Q: Which surface of the target does this nanobody cover? The target is the archaeal UPF0235 protein TALC_00141, possibly a single domain of it.

Target: MELADVSRRKDGAVEVDVLVSPKASRSGIGGIDEWRKRLIVKVRAPPVEGKANKEVADVFSEVTGCRAAVTSGMTSHQKTVTITGDPDDICARLQKTL

Starting nanobody: QVQLQESGGGLVQTGGSLRLSCKASGRTSDIVITAWSRQAPGKQREFVASIGGLLGIIYYSGSVKGRFTVSRDNAKETVYLQMNDLKPEDSAVYYCAAMARDPDDPGGNSKIYWGRGTQVTVSS

The predicted pose of the binder on its target:
């Protein structure tokens, strides 16, 4: 399963379907969950009240150098993150984490 | 809100070194990325280097790679740019920028804050 199976290129952005793994010892990208078809993102934050959303967005911003935000699934472990920028560059940077 | 103050600029000879500092204040725990950019007269502002606060990822532009080093001192809330082997084409106003989370955005959206800049002049 490839990055393209869990993401969508848009004009000036990439959307990524993620599965949040909360209360992790380290933040970061944890590979692809093939059953749920989502990119695993580990966060140290507890899974509630926007703390996880902020950390999820921060992981993608740091990896890509672009603004990122949770745009769907604000109260769910299954979220969509939107990363604003050049889709080729964003995908290339995300691929390096896999 | 995040406020950034650059310092350490000045006049230096070709081949010399300078260290710039970017001191952050305000809601500094919200900073995700701190970056250095520069602008020479008549040119567009260009990216120089960046360092991440969460994962520690560092990027350099090709024109400075191997000569400049970015680092962070969390205790002082300061990011440094060590500039070695300086060249006249490095002369510019150097700006610090921070990408920081907006605490009122439930989606974790971010804003970019800029410092006022510090002048670096490299003489031949």
């Amino acid at each position: 399963m490839e990055l393209a199976d869990v993401s969508r290129r848009k004009d000036g952005a990439v959307e990524v379907d993620v599965l949040v793994s909360p209360k992790a010892s380290r933040s970061g990208i944890g590979g692809i969950d093939e059953w749920r078809k989502r990119l695993i993102v580990k966060v140290r934050a507890p899974p509630v009240e926007g703390k996880a959303n902020k950390e999820v967005a921060d992981v993608f911003s740091e990896v890509t150098g672009c603004r990122a935000a949770v745009t769907s699934g604000m109260t769910s472990h299954q979220k969509t993150v939107t990363i604003t920028g050049d889709p080729d560059d964003i995908c290339a940077r995300l691929q390096k984490t896999l | 809100q995040v406020q950034l103050q650059e310092s350490g600029g000045g006049l230096v000879q070709t081949g010399g070194s300078l260290r710039l500092s970017c001191k952050a204040s305000g809601r500094t725990s919200d900073i995700v990325i701190t970056a250095w950019s520069r602008q020479a007269p008549g040119k567009q502002r260009e990216f120089v280097a960046s360092i991440g606060g969460l994962l520690g990822i560092i990027y350099y532009s090709g024109s400075v790679k191997g000569r400049f080093t970015v680092s962070r001192d969390n205790a002082k809330e300061t990011v440094y740019l060590q500039m070695n082997d300086l060249k006249p084409e490095d002369s510019a106003v150097y700006y610090c920028a921070a990408m920081a989370r907006d605490p009122d955005d439930p989606g974790g959206n971010s804003k970019i804050y800029w410092g006022r800049g510090t002048q670096v002049t490299v003489s031949s």

A: It covers a helix carrying the target's K54, D58 and E62, the following loop with R67, and the strand beyond. Numbering is sequential along each chain, not an antibody scheme. All structures and effects here are computed by comparing predicted interfaces, and none is measured. Each design is compared with the reference, the best so far.

Q: The nanobody's L55, in CDR2, rests against the target's S27 and E62, and its backbone hydrogen-bonds to E62. In the model, does L55K tighten or loosen the complex?

A: It loosens the modelled complex greatly, and no reliable pose emerges. Lysine might seem a partner for glutamate, but this spot probably needs leucine's nonpolar packing.

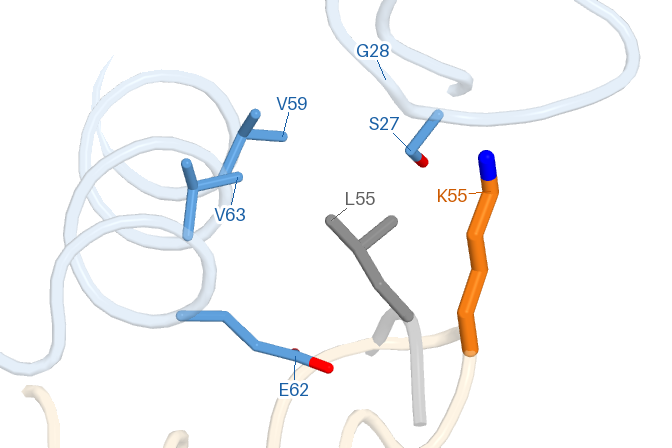
L55K overlaid on the reference pose near the target's S27 and E62, with the old side chain gray, the new one orange and target residues blue. Here and below, any dashes link polar atoms that lie close in one sampled model; the text follows the consensus of the predictions, so the two can differ.

Q: L55Y+S110N changes that leucine and a CDR3 serine that grazes the target's R67. Would it hurt the predicted grip?

A: Yes, predicted binding weakens sharply, with no dependable placement. Tyrosine may be too bulky here, though the substitution at 110 could contribute.

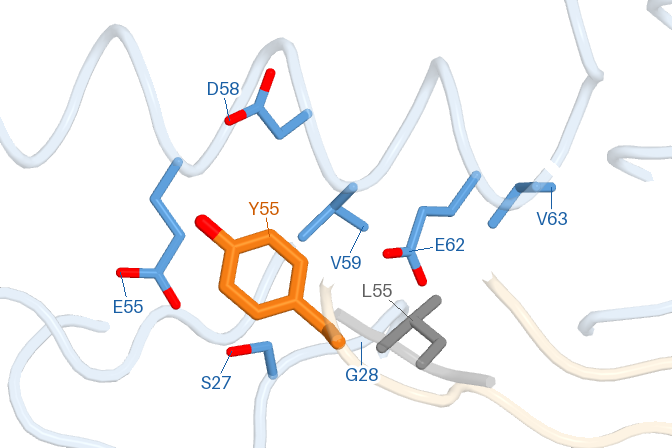
L55Y with the target's S27, V59 and E62.

Q: In CDR2, Y59 hydrogen-bonds to the backbone of the target's V63 and lies against its R93. In CDR3, N109 brushes the target's A69. Would Y59Q+N109Y disrupt the modelled binding?

A: No, it enhances predicted binding and becomes the reference. Q59 hydrogen-bonds to the target's R93, while Y109 spreads over its R67, A68 and A69. A broad ring plausibly covers those small alanines well, but neither substitution is tested alone.

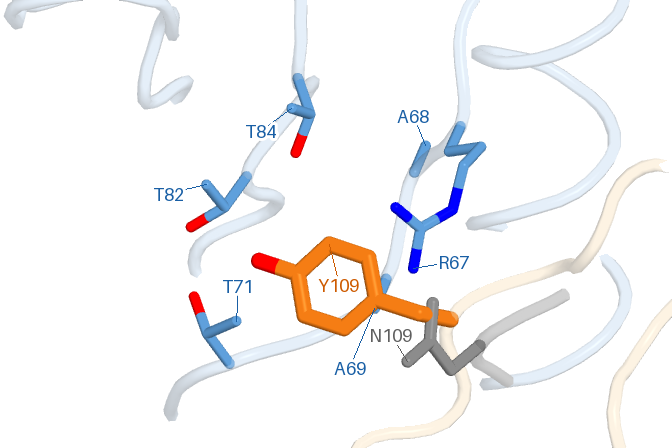
N109Y with the target's R67, A68 and A69.

Q: D30, in CDR1, skims the target's K54, and L55 now touches its V59 as well as S27 and E62. Is D30N+L55T predicted to hold on as well as the reference?

A: No, it holds on less well in the model. N30 has no consistent partner. T55 adds a hydrogen bond to the target's E62 but leaves V59, and the nanobody's I57 loses its backbone bond to E62. New polar contacts may not repay the lost packing, although D30N could also matter.

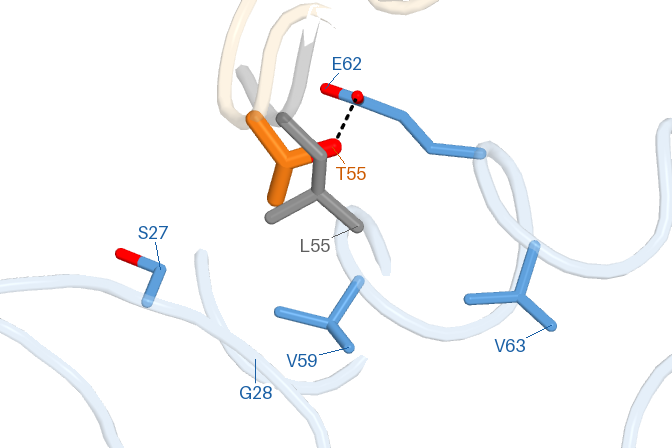
L55T with the target's S27, V59 and E62.

Q: G108, in CDR3, only just reaches the target's A68 and A69. Does G108I tighten or loosen the computed complex?

A: It loosens the computed complex. Isoleucine makes the same marginal contacts, so these offer no explanation. Perhaps the loop needs glycine's backbone freedom.

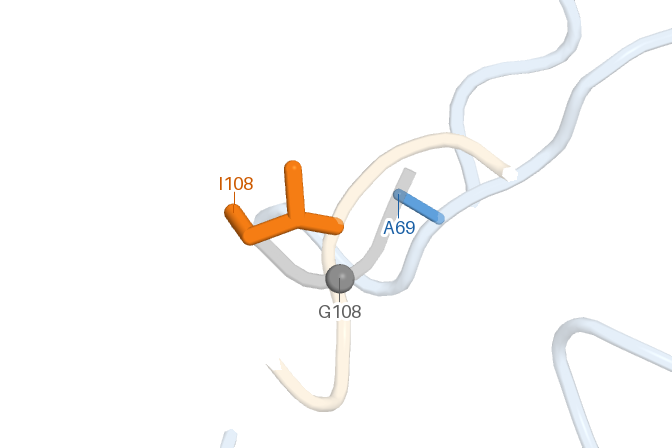
G108I beside the target's A69.

Q: I33, in CDR1, leans on the target's E62. Would I33Y hurt the grip in the model?

A: Yes, predicted binding is much weaker. Yet tyrosine touches the target's E62 and G65, and the nanobody's D105 gains a salt bridge with R67. The contacts don't account for the loss; the site may simply suit a compact nonpolar side chain.

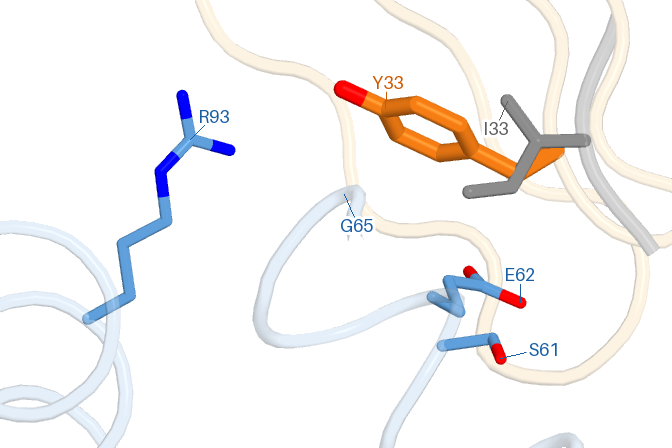
I33Y with the target's S61, E62 and G65.

Q: I33K puts a positive charge where isoleucine meets the target's E62. Would it disrupt predicted binding?

A: Yes, severely, and the model settles on no trustworthy pose. Together with the tyrosine result, this suggests that isoleucine's fit matters more than a possible charge pair.

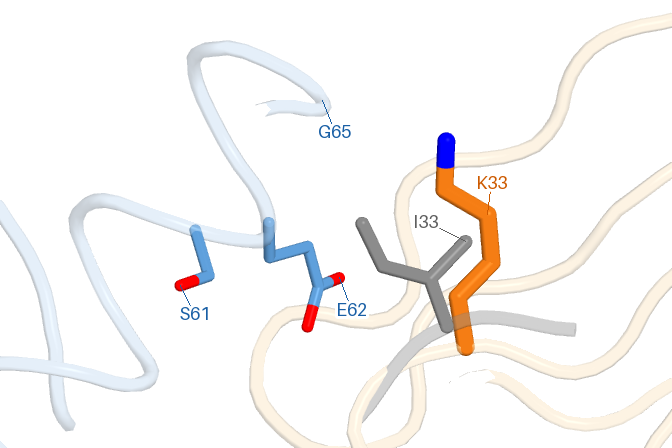
I33K with the target's S61, E62 and G65.

Q: R101, in CDR3, forms a salt bridge with the target's D58 while pressing against its positively charged K54. Does R101D hold on as well in the prediction?

A: Yes, and even better in the model, so it becomes the reference. D101 forms a salt bridge with the target's K54, though it sits near the like-charged D58. Further along CDR3, P106 now meets the target's G50, I112 meets R67, and G107 makes a backbone hydrogen bond with V70. Pairing with the lysine instead of repelling it probably helps seat the loop.

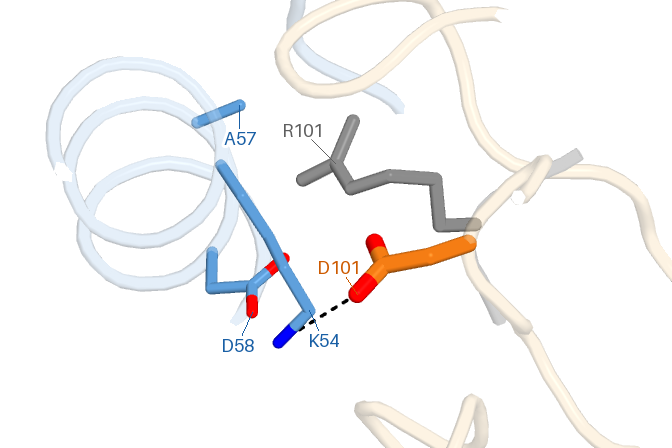
R101D with the target's K54, A57 and D58.

Q: G53, in CDR2, bonds through its backbone to the target's E62, and S110 does likewise to R67. Does G53S+S110P tighten or loosen the modelled complex?

A: It tightens the modelled complex and is the new reference. S53 hardly contacts the target's E62, while P110 keeps the bond to R67 and also nestles against it. Proline may add packing and stiffen the loop, but the gain belongs to the pair.

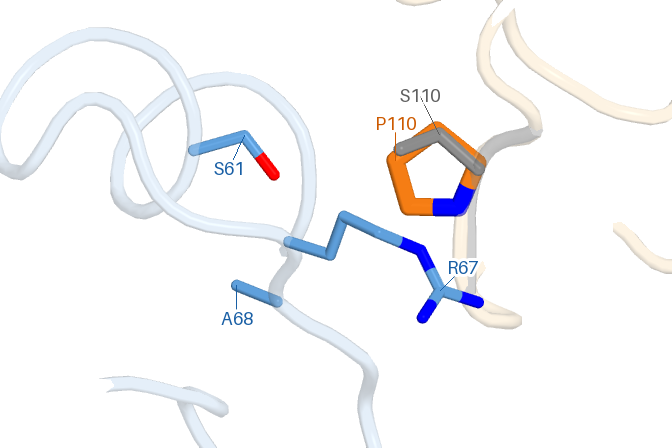
S110P with the target's S61, R67 and A68.

Q: G107 pairs backbone to backbone with the target's V70, and Y109 covers its R67, A68, A69 and T82. Would G107F+Y109I hurt the predicted grip?

A: Yes, modelled binding drops steeply. F107 loses the bond and merely grazes the target's A69, I109 keeps only R67, and the nanobody's P106 leaves G50. Bulk at 107 may obstruct the close approach to the strand, while isoleucine covers less than a ring.

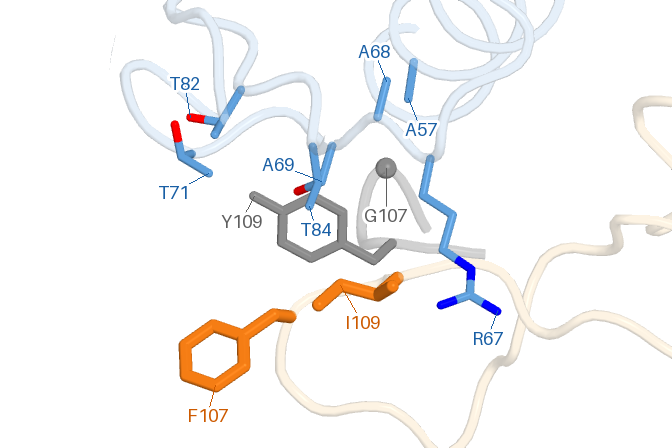
G107F+Y109I with the target's R67, A68, A69 and T82.

Q: V32, in CDR1, touches the target's D58. L54, in CDR2, sits against its S27, D58 and V59, with a backbone bond to E62. Would V32K+L54F disrupt binding in the model?

A: Yes, predicted binding is heavily disrupted. K32 forms a salt bridge with the target's D58 but comes close to its K54, and F54 additionally reaches E55. CDR3 loses its contact with the target's G50 and its bond to V70. Repulsion or added bulk may be displacing that loop.

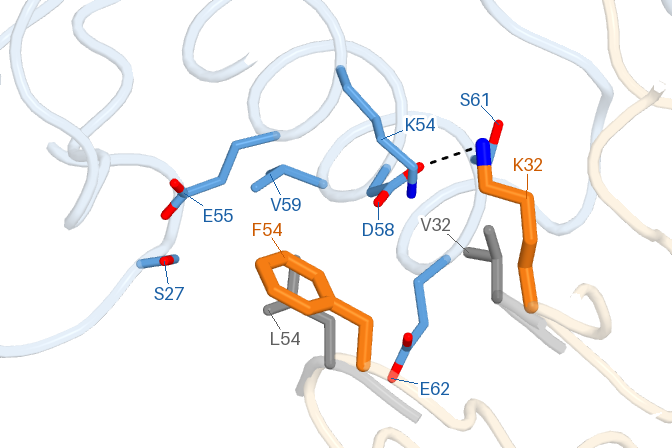
V32K+L54F with the target's S27, K54, E55 and D58.

Q: L55 lies on the target's S27 and E62, and G107 bonds to its V70. Is L55I+G107H expected to hold on as well as before?

A: No, its predicted hold is weaker. I55 trades the target's S27 for V59 and keeps the bond to E62. H107 loses the V70 bond, and P106 again leaves G50. This echoes the phenylalanine design and suggests little room at 107, though isoleucine's different branching may also cost something.

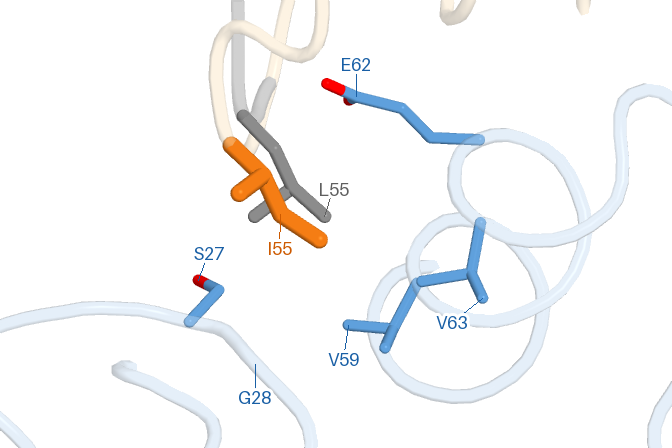
L55I with the target's S27, V59 and E62.

Q: D101 pairs with the target's K54, and P110 rests on its R67. Does reverting both, with D101R+P110S, tighten or loosen the predicted complex?

A: It loosens the predicted complex considerably. R101 touches the target's K54 with no salt bridge, S110 retains only its backbone bond to R67, and CDR3 lets go of G50 and V70. This fits the idea that aspartate, perhaps with proline, positions the loop.

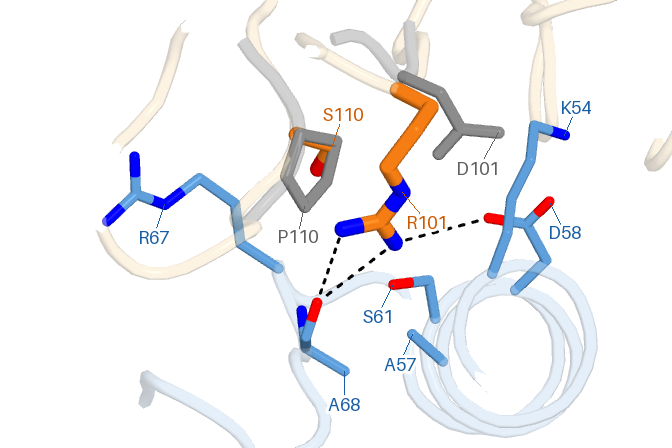
D101R+P110S with the target's K54, D58 and R67.

Q: I33 contacts the target's E62, and P110 both bonds to and lies against its R67. Would I33P+P110W hurt the modelled grip?

A: Yes, predicted binding falls a long way, leaving no credible pose. Proline could distort the backbone at 33, or tryptophan could crowd the target's R67; the two can't be separated.

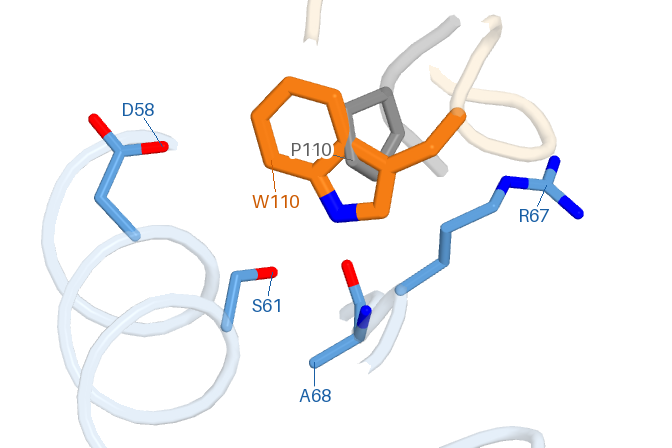
P110W overlaid on the reference pose near the target's S61, R67 and A68.

Q: D101N+Y109S changes the partner of the target's K54 and the ring over its R67, A68, A69 and T82. Would it disrupt computed binding?

A: Yes, computed binding suffers badly. N101 hydrogen-bonds to the target's D58 and S61 instead, S109 scarcely reaches R67, and CDR3 loses contact with G50 and C66 and its bond to V70. Removing both the charge pair and the ring likely unseats the loop.

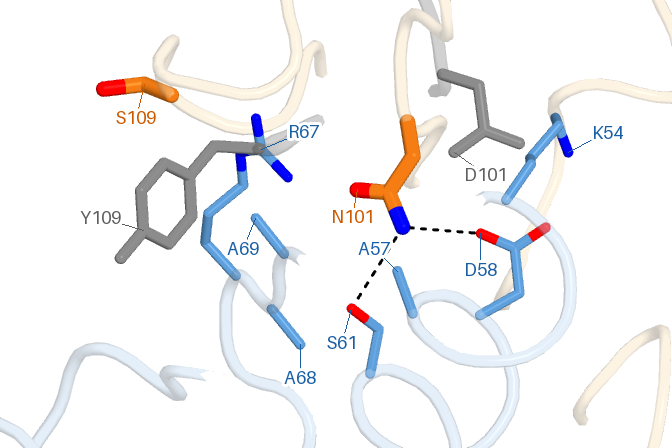
D101N+Y109S with the target's K54, D58, S61 and R67.

Q: V32 rests on the target's D58, and L55 on its S27 and E62. Does V32G+L55R hold on as well in the model?

A: No, its predicted hold is far poorer, and the pose is uncertain. Glycine removes a packing side chain, and arginine, like lysine, probably cannot stand in for leucine.

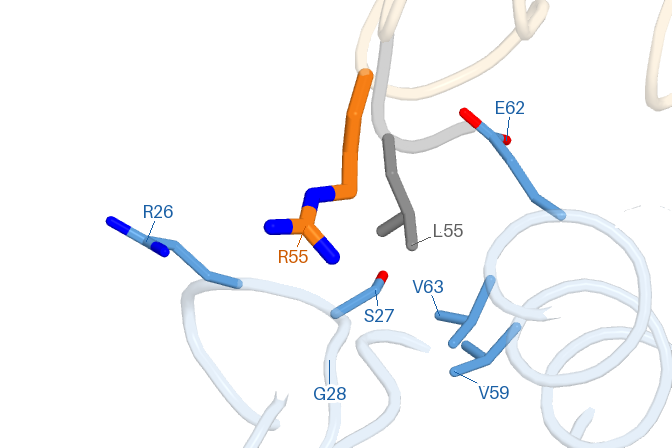
L55R overlaid on the reference pose near the target's R26, S27 and E62.

Q: Which design is best overall?

A: The one carrying G53S+Y59Q+R101D+N109Y+S110P. It is predicted to bind far better than the starting nanobody, with a confidently modelled interface.

Final nanobody: QVQLQESGGGLVQTGGSLRLSCKASGRTSDIVITAWSRQAPGKQREFVASIGSLLGIIQYSGSVKGRFTVSRDNAKETVYLQMNDLKPEDSAVYYCAAMADDPDDPGGYPKIYWGRGTQVTVSS

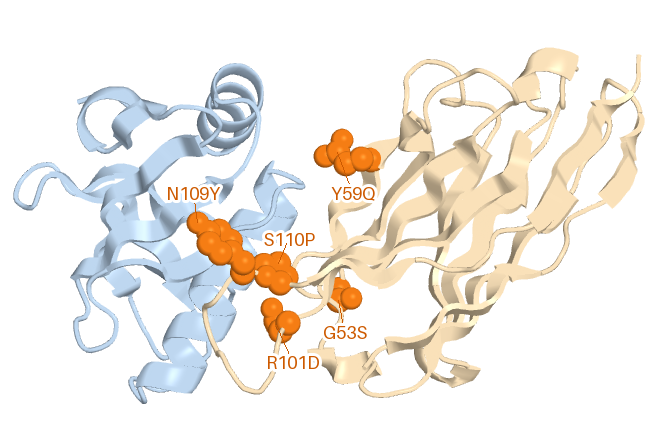
The whole final complex, with the target pale blue, the nanobody pale orange and side chains that differ from the start as orange spheres.

Q: What does this target want from a binder?

A: Along the target's helix, the predictions favor keeping the nanobody's nonpolar V32, I33, L54 and L55, with the backbone of residues 54 to 57 hydrogen-bonding to the target's E62. In CDR3, they favor aspartate at 101 facing the target's K54, and glycine at 107 and 108, with 107 bonding to the target's V70. They also favor tyrosine at 109 over the target's strand and proline at 110 beside M99 and I112 on its R67, though those two substitutions are only tested in combination.

They disfavor lysine at 33 or 55 despite the nearby glutamate, a ring at 33, and bulky side chains in place of those glycines. An added salt bridge or hydrogen bond is no guarantee of better predicted binding, particularly when existing packing or backbone bonds are lost.